The surface this antibody Fv covers, on a FIMAH domain-containing protein from Bacillaceae, is built from helices and the loops at their ends. An acidic stretch of helix runs into a short loop, and a second loop lies alongside, so carboxylates, backbone groups and aliphatic side chains sit close together.

Target sequence: MLNLFEGKEVFRDPTFINASYIKTLVEQFEEDGEIVNHGVARSLQAHLDTVVRFEKLEAAKRIVKHLQRFNKLLDKHKKDGLISEDAYNTLKTCTDSLIKKWQKDCNKDLGYQVDVE

Starting Fv: VH: EVQLLESGGGLVQPGGSLRLSCAASGFTISKYAMSWVRQAPGKGLEWVSAINAIRDKTYYADSVKGRFTISRDNSKNTLYLQMNSLRAEDTAVYYCVKGRESGRGPSSSVLESWGRGTTVTVSS VL: QSVLTQPPSVSEAPGQRVTIACSGSSSNSDYGEFSWYQQLPGKAPTLLIYYNNKRPSGVSDRFSGSKSGTSASLAISGLQSEDEADYYCAANVSIEKPAVFGGGTKVTVL

Computed backbone of the complex, before any changes:
């Protein structure tokens, strides 16, 4: 069965995921009642705003560091019951993919390269 | 004008069942989170159940989970609370409550408008 | 789990100011949005304060709300006999409990 929304590779492409995309998920989860209140949603958005700025600077180390702090905040909110399991799992998966993306760039900054020959 | 009119309360024996209704007017019930809140005689307010506007996701206090079912009929603009396996501690006035914000789930809801309540008494 | 704690009663003379505290646990209340409800004797509750400090249309500016960390406070200035009621705080303390109430505070006007 063809799903037109999921038929496009753009929604599954790891390079599509960035902090702005994760911000849209936070907004949607708040509207859906999967985040307990606006204060929690605003806190998550503020962390992601910082990552957006570092993405513009391509500051891979700072991006990874802040996303790891964001993940700790997600873990705390799930433990405290402030976000649903569905919101936690989705946000965590997207955040982990984004960390992975920028850890590859961080390795490039340390001189790791693909063999050219 | 927002109005909420509860009905269906009464005297019931332990183990019995009762269905509460809340007829809503002045707003479209499907656009708002809706809640039931109860108050035992001489006691404070206790949240019982909620249904959100976005996906009709339902929420229950631990004390009623598995025994009570919240639902709504949008064609009748009416909220329901089906109460099964009733116990003496379920004796209370039950209030129907409209949330303030449209499109938000009950976890973010402000309990804006309250009905006058309907009395449920569970006694031998 | 979080419990919202209120004093069971407070009393003051007419014209004075009374403050009602509402204390939550630190794990949930760091992000809480508090509301307050007035219940006059024999009546249904009515919304008094929402989003910590907002008043609905028709609520006197004698009523004010505030939040500091894990605690909320309701203040009633210029206390009048018609303010004799029970007052309840509420907050969203978790995804699974969209509203949790404090135990209520009876205000007596001396």

Every structure and every verdict on binding here comes from computation, not measurement. Antibody residues carry H: or L: for the heavy or light chain, target residues have no prefix, and numbering is sequential along each chain.

In the starting model, H:Arg55 and H:Lys57 of CDR-H2 form salt bridges with Asp32 and Glu34, and H:Arg104 of CDR-H3 pairs with Glu30. The light chain lies over the two loops and neighbouring helices, mainly through CDR-L1 and CDR-L3. This design is the first running best.

Round 1 makes H:Arg55Pro + L:Tyr31Leu, and computed binding stays about the same. Proline removes the charge that pairs with Asp32, while leucine replaces a CDR-L1 ring resting against Val40, Ser43 and His77. The variant cannot be placed reliably on the target, so why these losses leave the prediction unchanged is unclear. The starting design stays.

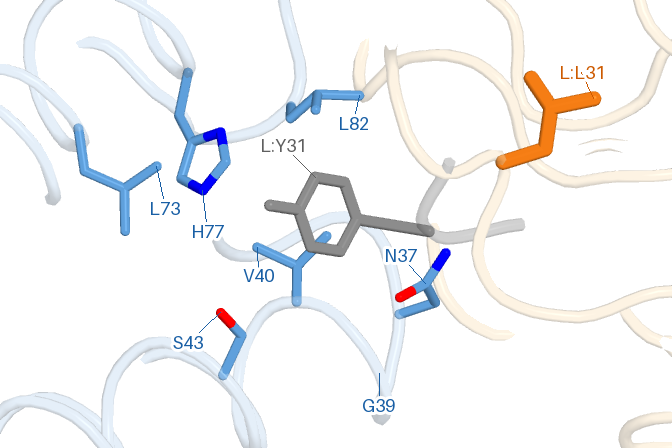
L:Tyr31Leu near Asn37, Val40, Ser43 and His77, with the old side chain in gray, the new one in orange and target residues in blue. Only one of the repeated predictions is pictured each time, with dashes for its possible hydrogen bonds; only those that persist from model to model count as bonds in the text.

Round 2, L:Tyr31Phe + L:Asn92Tyr, gives a poorer predicted binder. The first mutation removes only a hydroxyl; the second puts a large ring in CDR-L3, where asparagine just grazes Val36 and Asn37. Crowding is plausible, but the variant's position is uncertain and neither mutation is tested alone.

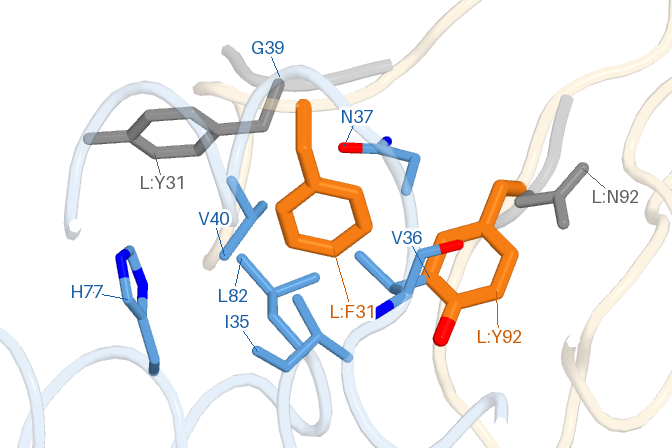
L:Tyr31Phe + L:Asn92Tyr laid onto the earlier design's pose, near Val36, Asn37, Val40 and His77.

With L:Glu33Trp + L:Asn92Glu in round 3, computed binding goes down. L:Glu33 of CDR-L1 lies against Asn37 in the running best, with L:Asn92 close by. The pair adds bulk and relocates a negative charge beside this target loop, which may suit neither change, though no dependable model shows the new contacts.

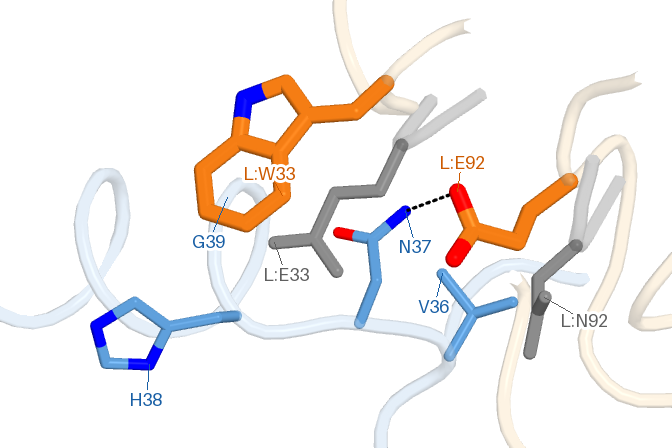
L:Glu33Trp + L:Asn92Glu beside Val36, Asn37, His38 and Gly39.

In round 4, H:Ile54His + L:Ile95Arg is predicted to be harmful. H:Ile54 touches Asp32, while L:Ile95 of CDR-L3 nestles between the loop segments Glu34 to Val36 and Leu82 to Ser84, its backbone hydrogen bonded to that of Gly81. A long, charged arginine probably fits this partly nonpolar niche poorly, but the variant's placement is unresolved and the histidine may contribute.

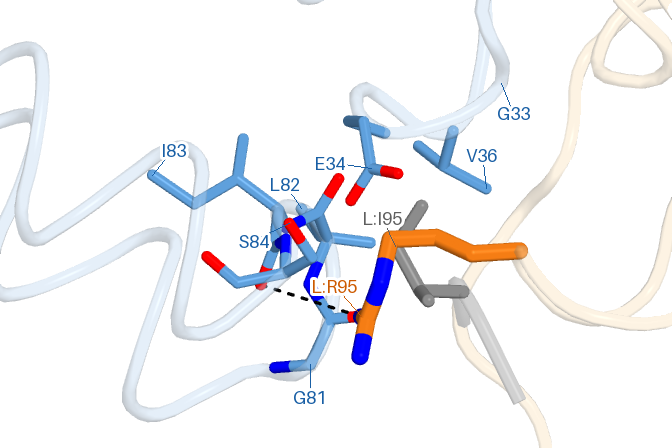
L:Ile95Arg among Glu34, Val36, Gly81, Leu82, Ile83 and Ser84.

Round 5 makes L:Ser94Asn, and the result is expected to be a stronger binder. The CDR-L3 serine rests on Gly81, whereas asparagine only brushes Gly81 and Val36. Nearby, L:Asn92 gains a hydrogen bond to the Val36 backbone, while H:Ile54 loses its contact with Asp32. The benefit may therefore be indirect, arising from how the loop settles. This variant becomes the running best.

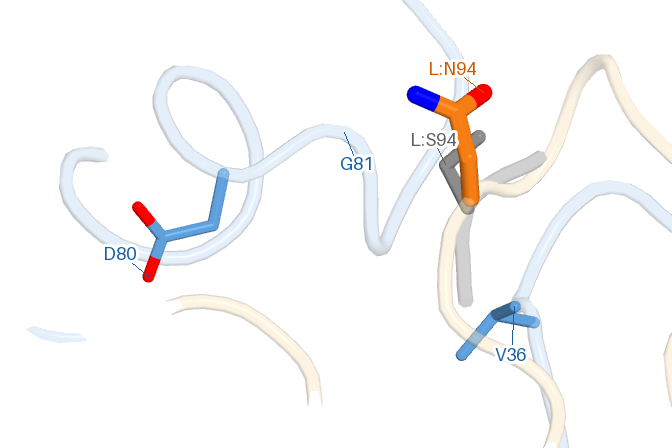
L:Ser94Asn with Val36, Asp80 and Gly81.

For L:Gly32Leu + L:Asn53Asp in round 6, the predicted effect is positive. Position L:32 of CDR-L1 makes only glancing contact with Asn37 before and after, and L:53 of CDR-L2 has no lasting contact in either form. The contacts do not explain the gain, although replacing glycine can restrict a loop's flexibility. Both mutations join L:Ser94Asn in the running best.

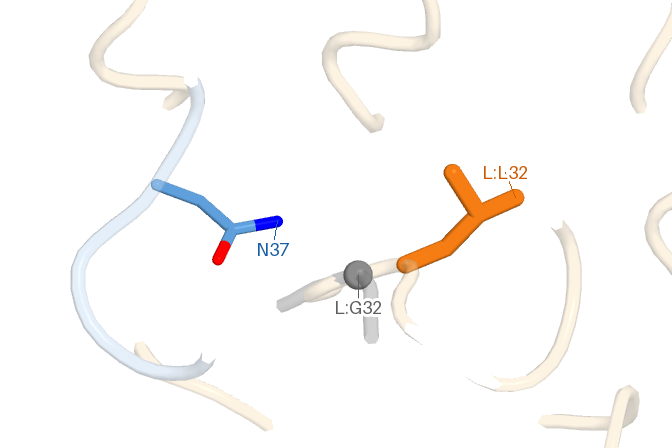
L:Gly32Leu next to Asn37.

Round 7 brings L:Glu33Asp + L:Asn94Leu, expected to yield a weaker binder. In the running best, L:Glu33 lies against Asn37 and His38 and hydrogen bonds to the backbone of His38 and Gly39, at the start of a helix, where free amide groups typically welcome a carboxylate. The shorter aspartate keeps those bonds but loses the Asn37 packing. Leucine at L:94 leans on Gly81, and L:Tyr31 exchanges Leu82 for Ser43. Either the shorter reach or the loss of asparagine could be responsible.

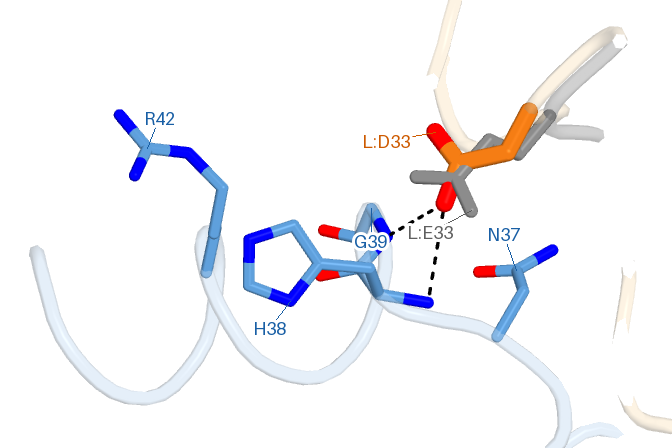
L:Glu33Asp with Asn37, His38, Gly39 and Arg42.

In round 8, H:Pro106Ile + H:Ser107Gly is predicted to be harmless, with no clear gain. Isoleucine brings this part of CDR-H3 into light contact with Glu30, Gly33 and Asn37, where proline has no stable contact. Glycine gives up the serine's hydrogen bond to the Ile35 backbone, and L:Tyr51 leaves His38. Gains and losses may cancel, and the pair is not kept.

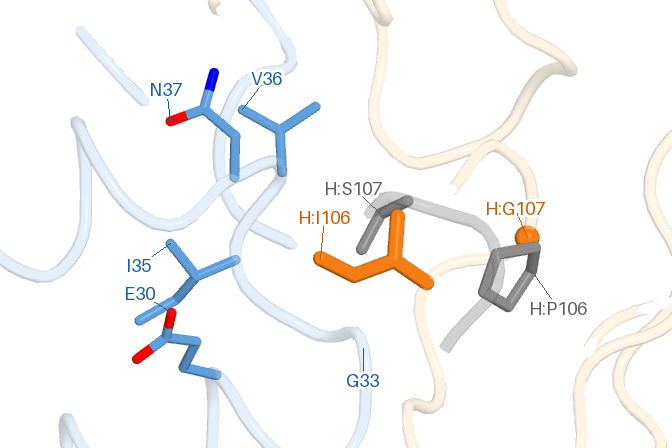
H:Pro106Ile + H:Ser107Gly near Glu30, Gly33, Ile35, Val36 and Asn37.

Round 9 tries L:Leu32Arg + L:Tyr51Asp, and computed binding goes down. Arginine skims Asn37 much as leucine does. In CDR-L2, however, the tyrosine ring lies against His38, and aspartate makes no steady contact in its place. Losing that aromatic packing may matter, despite new contacts from H:Pro106 to Val36 and L:Asn94 to Gly81. Yet round 8 loses it without a net penalty, so the altered charges are also suspects.

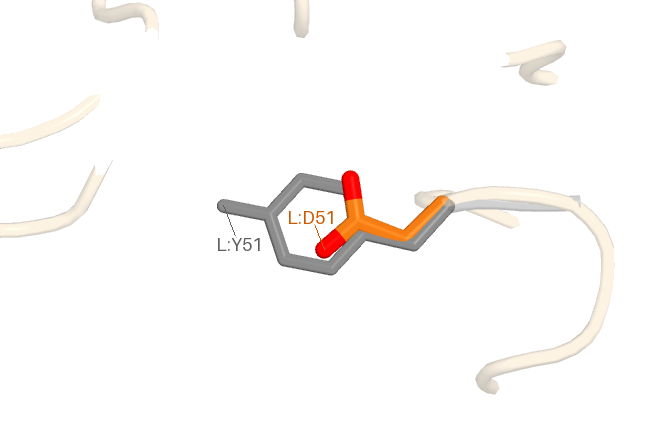
L:Tyr51Asp with the old binder laid onto the new pose and no target residue near enough to draw.

H:Ser108Ile + L:Glu33Asn, in round 10, makes a far poorer predicted binder. A branched side chain replaces a small CDR-H3 serine at the edge of Val36, and a shorter, neutral amide replaces the carboxylate facing the His38 and Gly39 backbone. Crowding and weakened hydrogen bonding are both reasonable guesses, but no trustworthy pose is available to distinguish them.

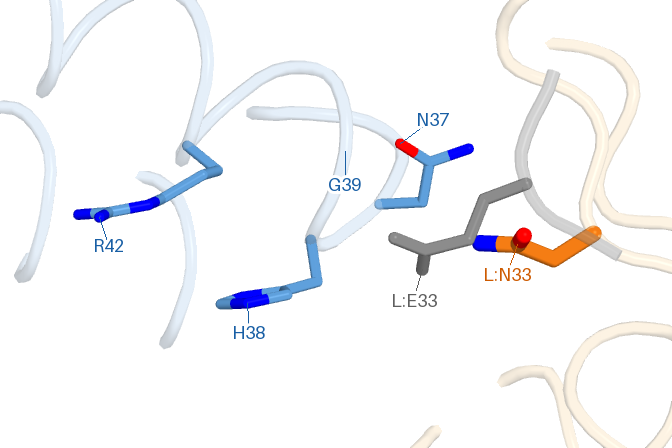
L:Glu33Asn beside Asn37, His38, Gly39 and Arg42.

Round 11 tests H:Ser108Ala alone, and the predicted effect is neutral. The faint contact with Val36 disappears, as does the packing of L:Asn28 against Leu82. The serine hydroxyl thus seems dispensable, which suggests that the previous round's penalty comes from isoleucine's bulk, the change at L:33, or both. The running best keeps its serine.

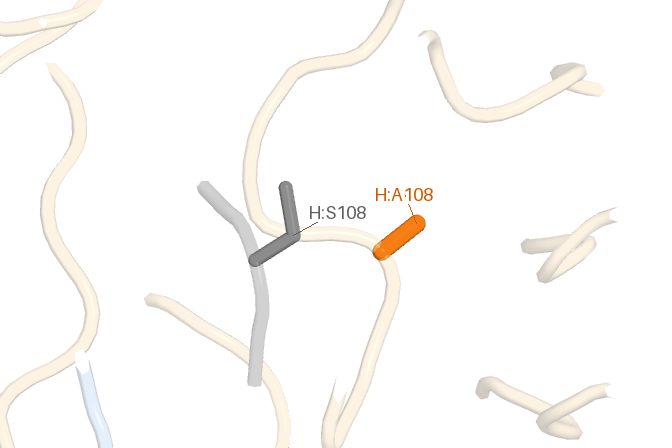
H:Ser108Ala with the old binder laid onto the new pose and no target residue within drawing range.

After L:Tyr51Leu + L:Ile95Phe in round 12, computed binding falls sharply. Phenylalanine retains the backbone bond to Gly81 but lies against Gly33, Glu34 and Ser84, giving up isoleucine's contacts with Ile35, Val36 and Ile83. A flat ring apparently fits between the loops less well than a branched aliphatic group. Meanwhile, leucine at L:51 fails to hold His38, and L:Glu33 loses its packing and hydrogen bond there too, so the cost may be shared between the sites.

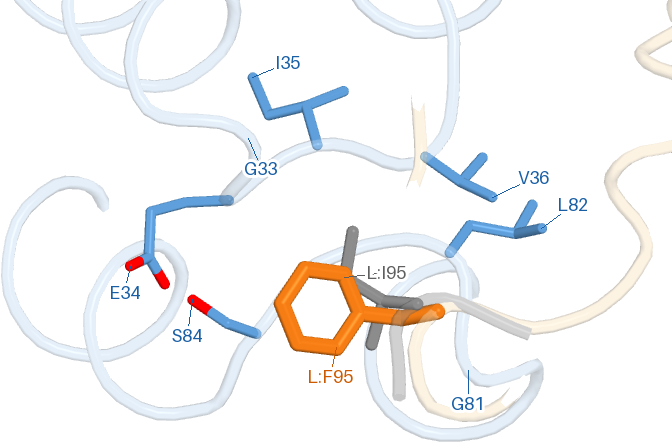
L:Ile95Phe among Gly33, Glu34, Ile35, Val36, Gly81 and Ser84.

Round 13, L:Ser27Leu + L:Asn94Asp, has a negative predicted effect. The CDR-L1 serine lightly touches Lys76 and Asp80, whereas leucine finds no stable partner, and L:Asn28 slips off Leu82. Aspartate at L:94 keeps the same marginal contacts as asparagine. Its charge may be unwelcome near an acidic surface, though this pair does not isolate that effect.

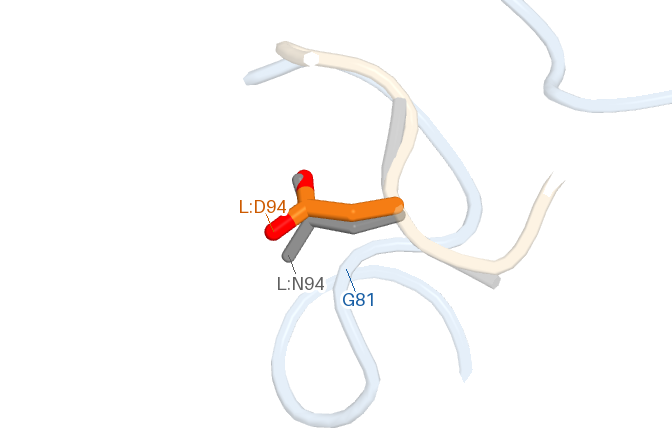
L:Asn94Asp next to Gly81.

In round 14, the H:Gly105Arg + L:Leu32Trp variant is expected to be a weaker binder. Where the CDR-H3 glycine scarcely reaches Glu31, arginine forms a salt bridge with Glu30 and lies against His38. Tryptophan still only grazes Asn37. However, L:Glu33 loses its hydrogen bond and packing with His38, and L:Asn28 loses Leu82. The new salt bridge seems not to repay the disturbance, which either mutation could cause.

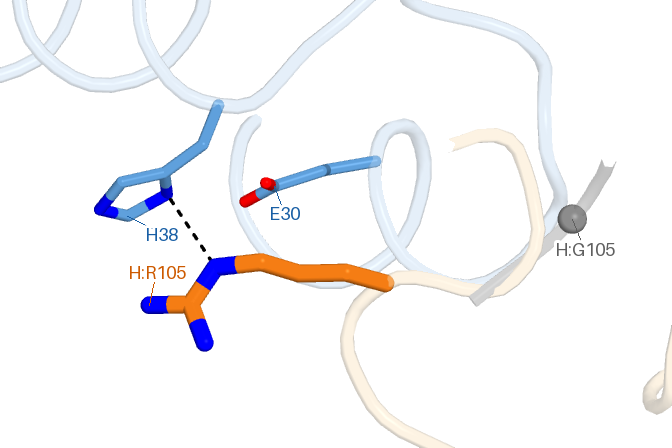
H:Gly105Arg with Glu30 and His38, the old binder laid onto the new pose.

Round 15 makes H:Gly103Ser + L:Val93Gly, predicted to be very harmful. Serine in CDR-H3 makes fuller contact with Glu31, while position L:93 trades slight contacts with Asp80 and Leu82 for one with Val36. L:Asn28 leaves Asp80, but L:Tyr31 gains Gly39 and L:Asn92 hydrogen bonds to Asn37. These shifts do not account for so large a drop. Removing glycine from one loop and adding it to another may change the shapes they prefer.

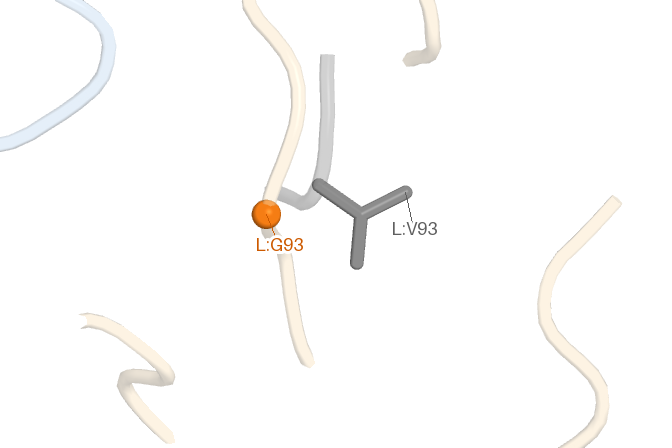
L:Val93Gly, with no target residue close enough to be shown.

With H:Asn52Ser + H:Val110Thr in round 16, the design is a far better predicted binder. Asparagine in CDR-H2 hydrogen bonds to the Asp32 backbone, whereas serine simply rests against that residue. H:Ala53 now meets Glu31, and H:Arg55 gains a salt bridge to Glu31 and contact with Gln28, although L:Asn28 leaves Asp80 and Leu82. The smaller serine may let CDR-H2 settle along the acidic helix. Position H:110 of CDR-H3 has no persistent target contact before or after, but an indirect contribution remains possible. Both mutations are kept.

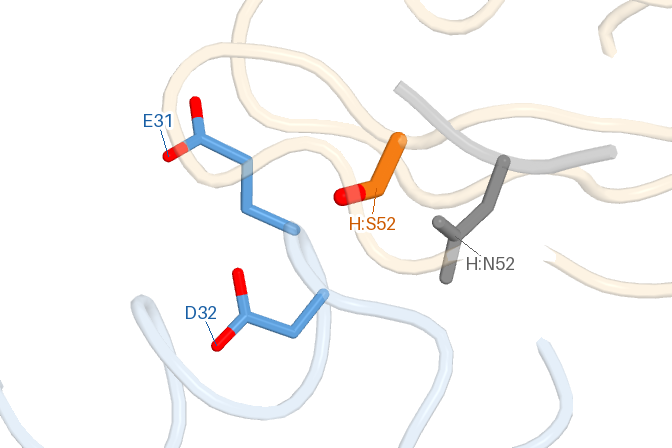
H:Asn52Ser beside Glu31 and Asp32.

The best design overall carries H:Asn52Ser + H:Val110Thr + L:Gly32Leu + L:Asn53Asp + L:Ser94Asn. Its interface is modelled with confidence, and it is expected to be a much stronger binder than the starting Fv.

Final Fv: VH: EVQLLESGGGLVQPGGSLRLSCAASGFTISKYAMSWVRQAPGKGLEWVSAISAIRDKTYYADSVKGRFTISRDNSKNTLYLQMNSLRAEDTAVYYCVKGRESGRGPSSSTLESWGRGTTVTVSS VL: QSVLTQPPSVSEAPGQRVTIACSGSSSNSDYLEFSWYQQLPGKAPTLLIYYNDKRPSGVSDRFSGSKSGTSASLAISGLQSEDEADYYCAANVNIEKPAVFGGGTKVTVL

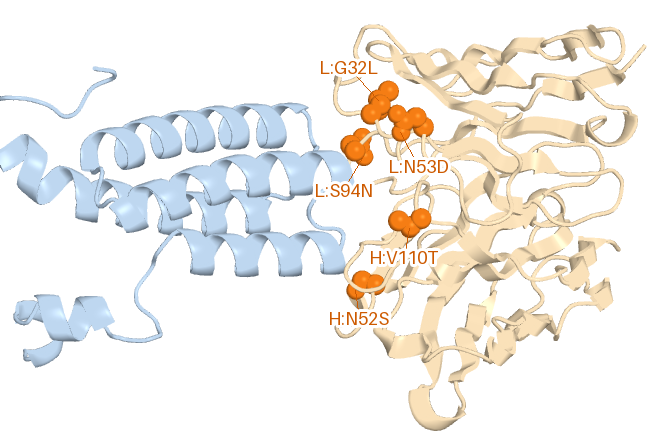
The whole final complex, with the target in pale blue, the binder in pale orange and side chains that differ from the start as orange spheres.

Against this target, the predictions favor basic side chains facing the acidic stretch: H:Arg55 at Glu31 and Asp32, H:Lys57 at Glu34, and H:Arg104 at Glu30. A small serine at H:52 accompanies them, and H:Tyr59 hydrogen bonds to the backbone of Asp32 and Gly33. On the light chain, they favor a branched aliphatic residue at L:95 between the target loops, glutamate at L:33 facing the His38 and Gly39 backbone, and neutral asparagines at L:92 and L:94. Tyrosines at L:31 and L:51 supply packing, the former against Val40, His77 and Leu82, the latter against His38.

The warnings are less certain, because they come from paired mutations. The predictions disfavor charged or aromatic replacements at L:95, large or acidic ones at L:92, glycine at L:93, and giving up L:Glu33, L:Tyr51 or L:Asn94. They lean toward modest changes that let the existing contacts settle, and away from added bulk that disturbs them.